The target was a DUF2285 domain-containing protein from an unclassified Mesorhizobium.

Target sequence: MVSPLPDPEVADEAPSEPYLTPYDNKRVAMYMWLLDAAYDDEDWRVVARTVLHIDPEKEPKRAHRAWETHLARARWILKEGYKFLFPSPTTH

Starting nanobody, numbered sequentially along the chain: QLQLVESGGGLVQAGGSMRLSCAASRNIADDMVGWHRQAPGKQRELVAKILRRTPDYADSVKGRFTISRDNTKNTVYLQMNSLKVEDTAVYYCAAVDFSTQKGYWGQGTQVTVSS

Backbone model:
Amino acid sequence: MVSPLPDPEVADEAPSEPYLTPYDNKRVAMYMWLLDAAYDDEDWRVVARTVLHIDPEKEPKRAHRAWETHLARARWILKEGYKFLFPSPTTH
Amino acid sequence: QLQLVESGGGLVQAGGSMRLSCAASRNIADDMVGWHRQAPGKQRELVAKILRRTPDYADSVKGRFTISRDNTKNTVYLQMNSLKVEDTAVYYCAAVDFSTQKGYWGQGTQVTVSS
């Protein structure tokens, strides 16, 4: 039996590399949720608490930076990063 | 494996409308799906794509084209309005499966816009 995977730990800042990283590959669901929340124009404090699991009242600077950089990363994946998978240059 | 089959292309007069369809061989709700196009002698370029509910459009088609999908039919649509001769190209359906980190292309469908 395989248990549901736990959510990966969220770094204080998302990657800024110009290519997809292993960090990104493990957190695709989180990035999708961030994009959904942005689509709904959700308050960043709510998103930090519910998606990133960082308390914006206890750690406001950490929560805001994590939200800001991970949302920017999700948007970069939507705009550019997906291109590394498409057309699939990997050989199998 | 993911197979993508485009349909709906053809000949249309400038100013007209056309809807392209892309049928996927499996559920694509969590895939990034979209449309690219390639005119003769040009590089293939993004037209529109969507991940979950977030669309992204090339500047040249904003306001004229709309991407949508029907997940119950595993189908992605491109509604193209106010067509211009410059929109003439082969249109390719595309998908990225993030879980396997693979991208897929359809075979393409020709869209020809006549003046």

All structures and binding outcomes here came from computational prediction, and none was measured.

## Variant 1: Q101→M and K102→R

Put simply, Q101→M with K102→R left predicted binding about where it was. In the binder's CDR3, Q101 had hydrogen-bonded to target N25. Methionine gave up that bond but kept the packing and added target L85, possibly an even trade. Position 102 only grazed L85 with either side chain. The starting design remained the incumbent.

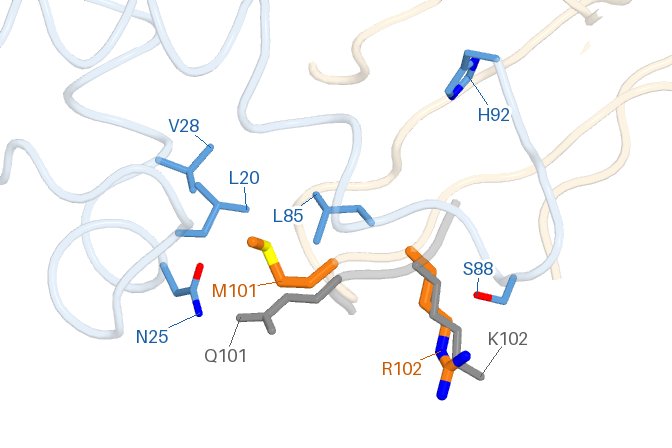
Q101→M and K102→R, with old side chains gray, new ones orange and target residues, including N25 and L85, blue. The close-ups each come from a single predicted structure, whose polar contacts are dashed; the description keeps to bonds found in a majority of the models.

## Variant 2: T54→I

Benchmarked against the incumbent, T54→I ranked higher for predicted binding and was kept. This CDR2 threonine had rested on target L78. Isoleucine lay against target L35 and Y39 instead, while binder L51 picked up L78. A fully nonpolar side chain probably suited this hydrophobic patch better.

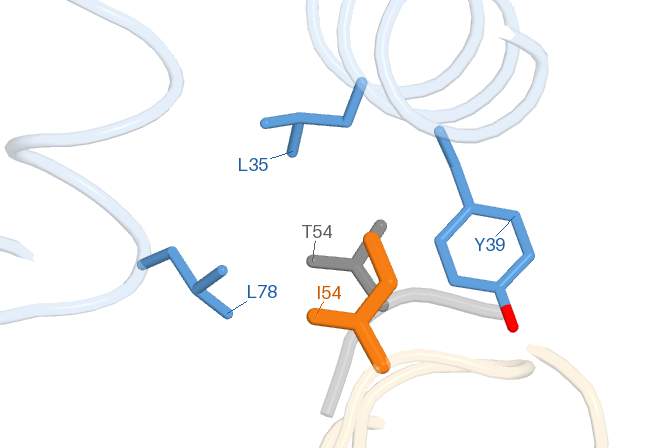
T54→I beside target L35, Y39 and L78.

## Variant 3: S99→F and Q101→M

Scoring of the modelled complex placed S99→F with Q101→M above the incumbent, and both were carried forward. In CDR3, S99 had lacked a stable partner, whereas phenylalanine covered target V28, A29 and M32. Binder M101 traded the hydrogen bond to target N25 for added contact with L20 and L85, and some packing on target L78 and L85 was lost elsewhere. Burying more helix surface plausibly helped, though neither mutation was tested alone.

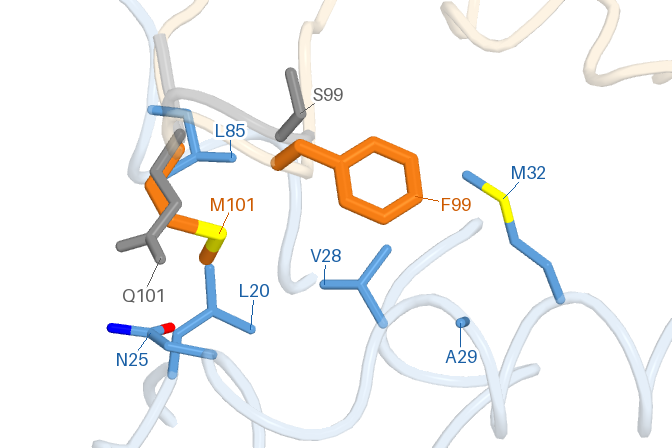
S99→F and Q101→M near target L20, N25, V28, A29, M32 and L85.

## Variant 4: M32→L and M101→Q

I'd call binder M32→L with M101→Q a predicted winner, and it became the incumbent. In CDR1, methionine had been touching only target Y82, while leucine reached L78 too. The restored Q101 hydrogen-bonded to target N25 again, and binder V96 regained target L85. Either mutation could have supplied the gain.

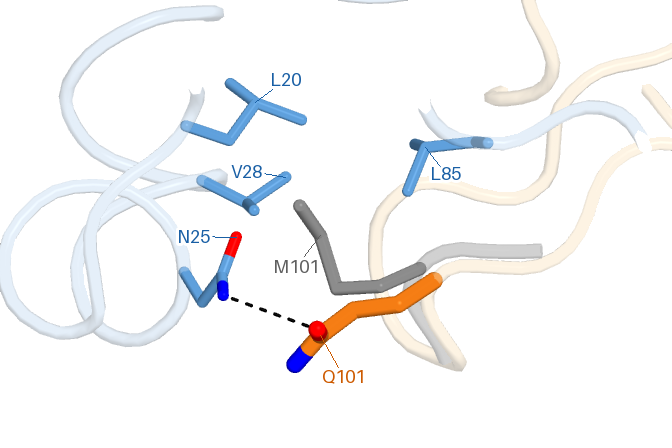
M101→Q near target L20, N25, V28 and L85.

## Variant 5: L51→I

Put simply, L51→I was predicted to make the binder stick less tightly. Both isomers touched target L78 from CDR2, but binder L32 lost its own contact with that residue. Branching closer to the backbone may have disturbed the shared packing.

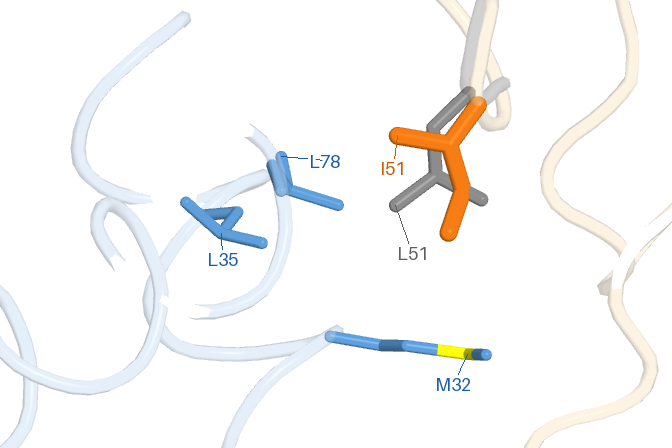
L51→I beside target M32, L35 and L78.

## Variant 6: R53→M and F98→Y

Against the incumbent, R53→M with F98→Y ranked far lower for predicted binding. Binder R53 had leaned on target Y39 and formed a salt bridge with D40, while binder F98 had sat among target V28, I77, Y82 and L85. The variant could not be placed reliably, so its contacts were unknown. Losing the charge or burying a hydroxyl could each have been costly.

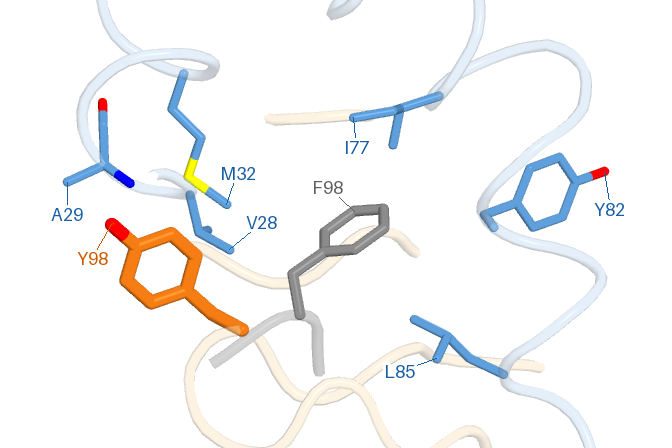
F98→Y laid onto the earlier design's pose, near target V28, I77, Y82 and L85.

## Variant 7: K49→I and F99→M

Computed scoring put K49→I with F99→M far below the incumbent. Isoleucine kept the CDR2 lysine's contacts with target L78 and Y82, although binder L32 slipped off L78. Methionine held none of the ring's contacts with target V28, A29 and M32. That loss looked important, but the pairing left the blame unsettled.

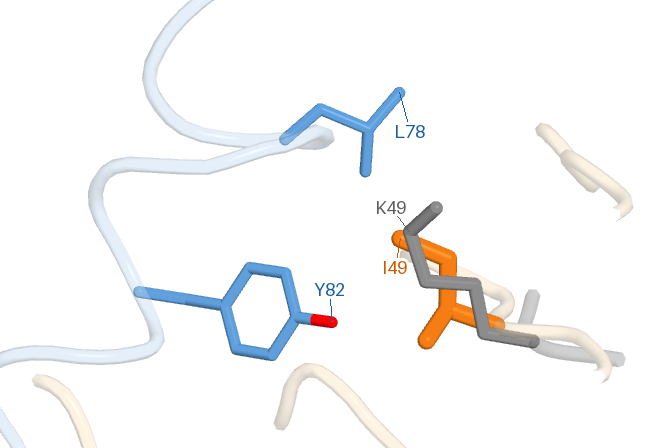
K49→I beside target L78 and Y82.

## Variant 8: K49→F and R53→L

I'd call K49→F with R53→L a heavy loser in the predictions. Binder F49 kept target L78 but lost Y82, which gained a hydrogen bond from binder H36. Leucine at 53 could not pair with target D40 and scarcely reached Y39. The missing salt bridge was one plausible cause, and the bulky ring at 49 another.

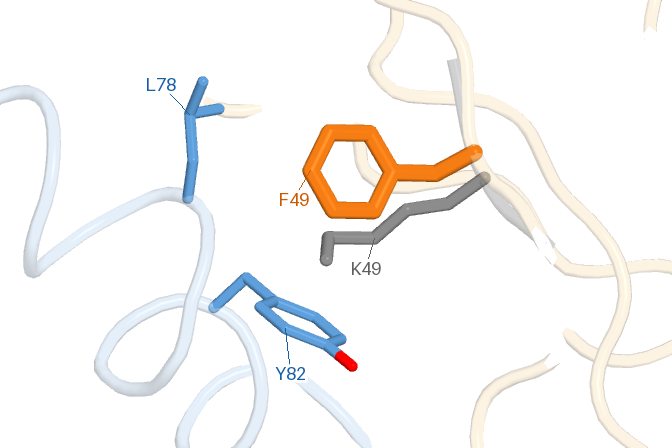
K49→F beside target L78 and Y82.

## Variant 9: P55→K and Q101→M

Put simply, P55→K with Q101→M left the modelled binder sticking much as before. Position 55 in CDR2 had no consistent target contact either way. Binder M101 again exchanged the hydrogen bond to target N25 for packing against L85, and binder I54 shifted from target Y39 to L78. The incumbent stayed.

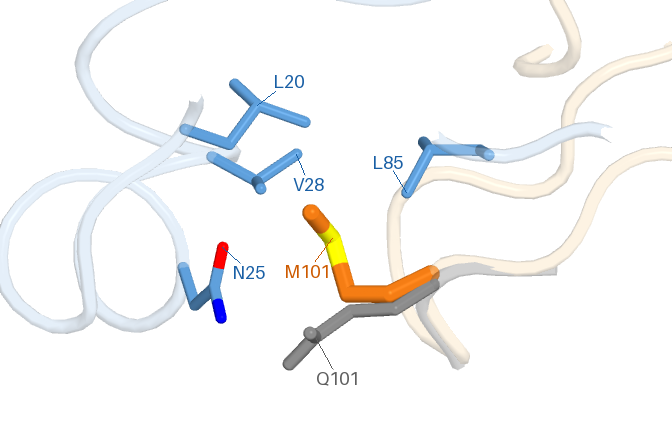
Q101→M near target L20, N25, V28 and L85.

## Variant 10: A94→Y

Benchmarked against the incumbent, A94→Y ranked lower for predicted binding. At the base of CDR3, tyrosine kept alanine's contact with target F86 and added Y82. However, binder K49 lost Y82, and binder D56 lost its salt bridge to target K79. The larger ring seemed to gain contacts at its neighbours' expense.

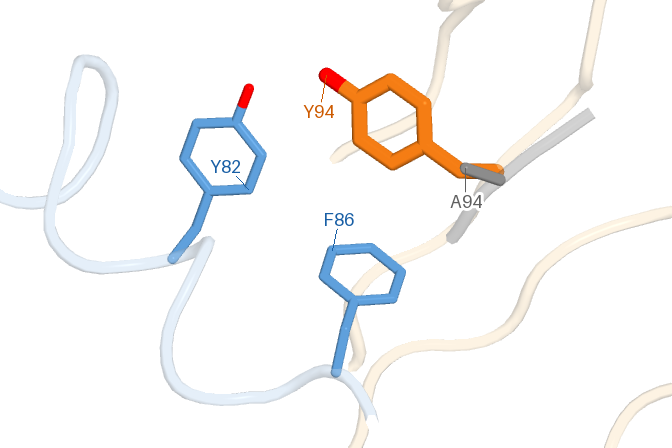
A94→Y beside target Y82 and F86.

## Variant 11: D30→N and K102→R

Scoring of the model placed D30→N with K102→R about level with the incumbent, and neither was kept. Before and after, binder position 30 only brushed target M32, and 102 only brushed target L85. Such peripheral residues probably had little to gain or lose.

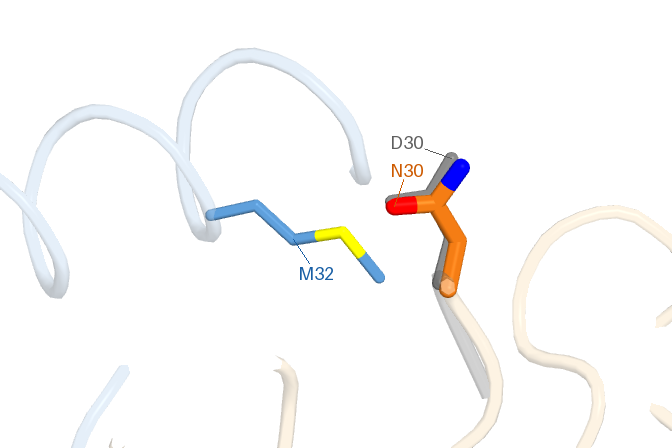
D30→N near target M32.

## Variant 12: Q101→V and G103→A

I'd call Q101→V with G103→A a predicted loser. Two CDR3 hydrogen bonds disappeared, one from Q101 to target N25 and one between the backbones of G103 and target L85. Both new side chains touched L85, and alanine also met target F86, but this extra packing apparently did not compensate.

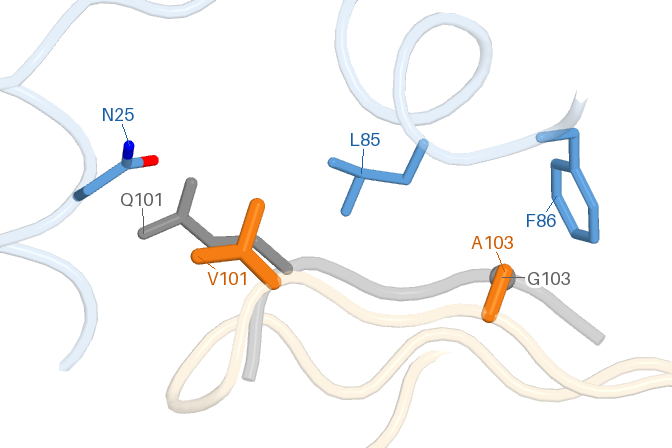
Q101→V and G103→A near target N25, L85 and F86.

## Variant 13: G103→K

Put simply, G103→K made the predicted grip far weaker. The backbone hydrogen bond to target L85 vanished, and lysine merely skimmed F86. Binder V96 and L32 also came off target Y82 and L78, respectively. Since the alanine variant had lost the same bond, glycine probably allowed a close backbone approach that side chains hindered.

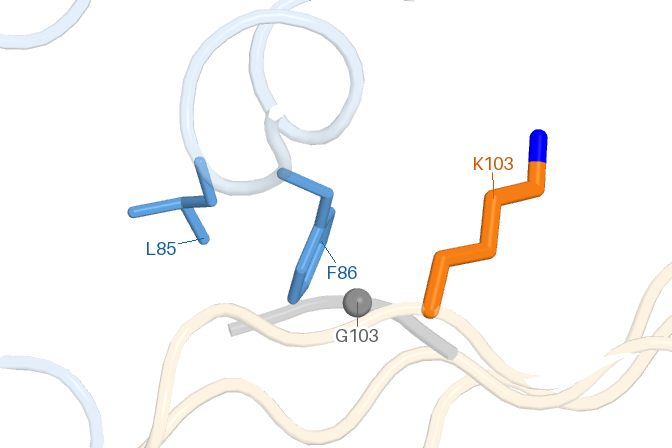
G103→K beside target L85 and F86.

## Variant 14: F98→G

Compared with the incumbent, F98→G ranked far lower for predicted binding. The CDR3 ring had bridged target V28, I77, Y82 and L85, whereas glycine hardly reached V28. Binder V96 also lost target Y82, and binder F99 lost V28, suggesting that the ring held the surrounding loop in place.

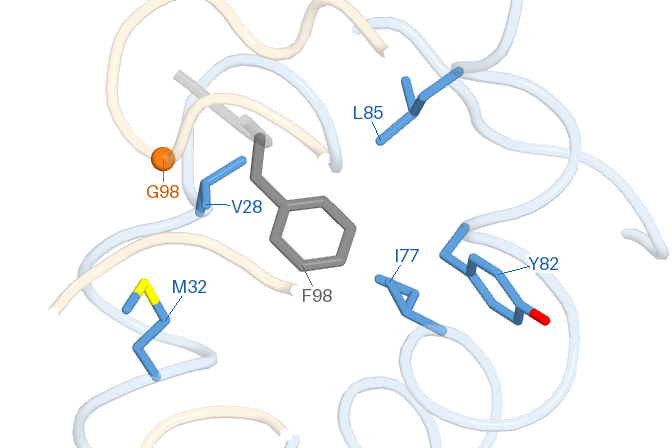
F98→G among target V28, M32, I77, Y82 and L85.

## Variant 15: F98→K

Computed scoring placed F98→K far below the incumbent. Lysine made no lasting target contact, and binder V96 and F99 suffered the same losses as with glycine. A flexible, charged side chain was presumably a poor substitute for a ring in this hydrophobic site.

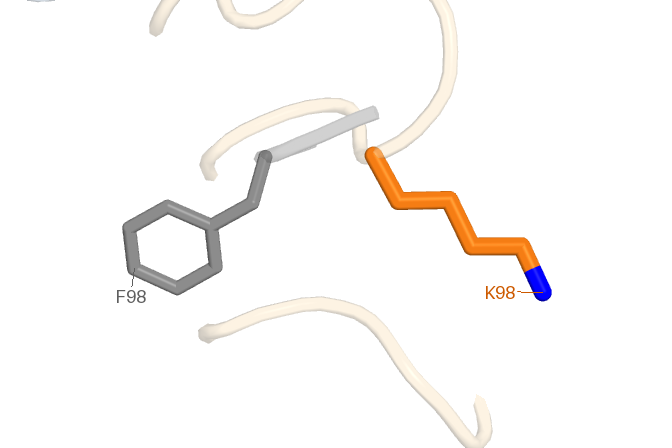
F98→K with the old binder laid onto the new pose, and no target residue close enough to draw.

## Variant 16: D30→N

I'd call D30→N alone neutral for predicted binding, and the incumbent stayed. Aspartate and asparagine both made only glancing contact with target M32, so the charge at this CDR1 position appeared unimportant.

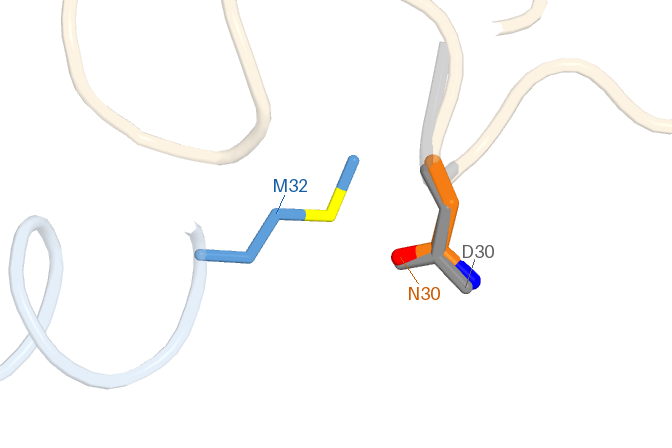
D30→N beside target M32.

## Variant 17: F99→Y

Put simply, F99→Y was predicted to stick about as tightly as the incumbent, and it was not adopted. Tyrosine retained target V28 but lost A29 and M32. The contacts did not explain why that cost so little, though an aromatic ring against V28 may have been enough.

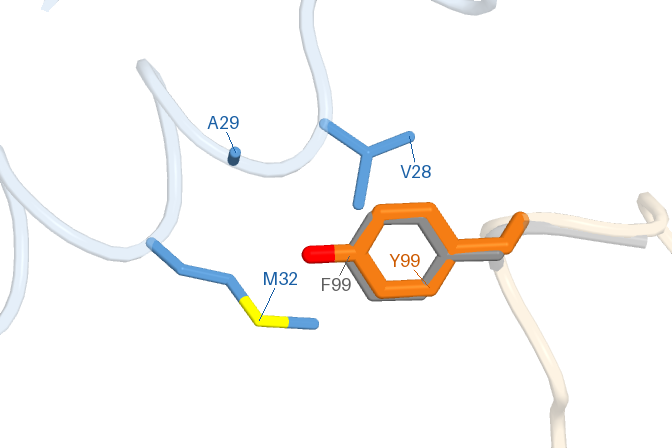
F99→Y beside target V28, A29 and M32.

## Variant 18: L32→G

Benchmarked against the incumbent, binder L32→G ranked far lower for predicted binding. Leucine had pressed against target L78 and Y82, and glycine held neither. Binder I54 shifted from target Y39 to L78, but removing the CDR1 side chain probably left a gap in the hydrophobic interface.

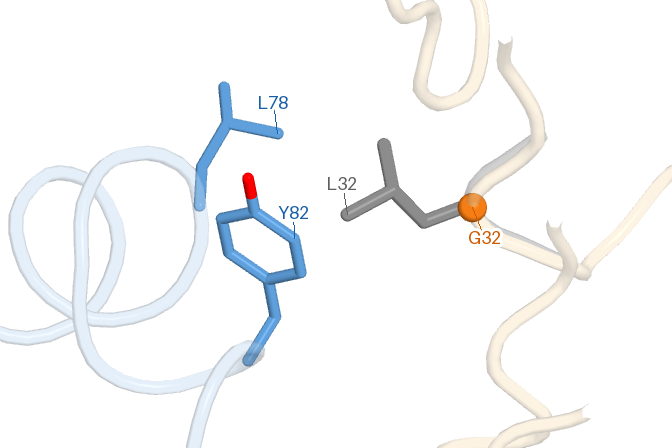
L32→G beside target L78 and Y82.

## The best design and what the target favored

Variant 4 was the best overall. It carried M32→L, T54→I and S99→F, ranked far above the start for predicted binding, and had a confidently modelled interface.

Final sequence: QLQLVESGGGLVQAGGSMRLSCAASRNIADDLVGWHRQAPGKQRELVAKILRRIPDYADSVKGRFTISRDNTKNTVYLQMNSLKVEDTAVYYCAAVDFFTQKGYWGQGTQVTVSS

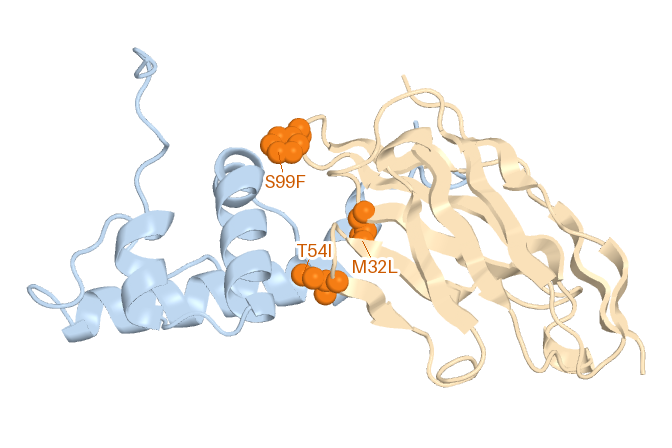
The whole final complex, with the target pale blue, the binder pale orange and side chains that differ from the start as orange spheres.

The predictions favored close hydrophobic coverage of the target's helices. That meant phenylalanine at binder 98 against target V28, I77, Y82 and L85, and leucine at binder 32 against target L78 and Y82. Around these, the preferred binder residues were leucine at 51, isoleucine at 54 and either phenylalanine or tyrosine at 99. A small A94 joined binder V96 and W105 around target F86.

The favored polar features were glycine at binder 103, bonded to the backbone of target L85, and salt bridges from binder R52, R53 and D56 to target D36, D40 and K79, respectively. No variant isolated the value of those bridges, or of binder K49. Binder positions 30, 55 and 102 tolerated the mutations tried, and 101 appeared to accept glutamine or methionine.

The models argued against stripping the side chain from binder 32 or 98, putting lysine at 98 or 103, crowding 94 with a ring, or swapping L51 for its isomer.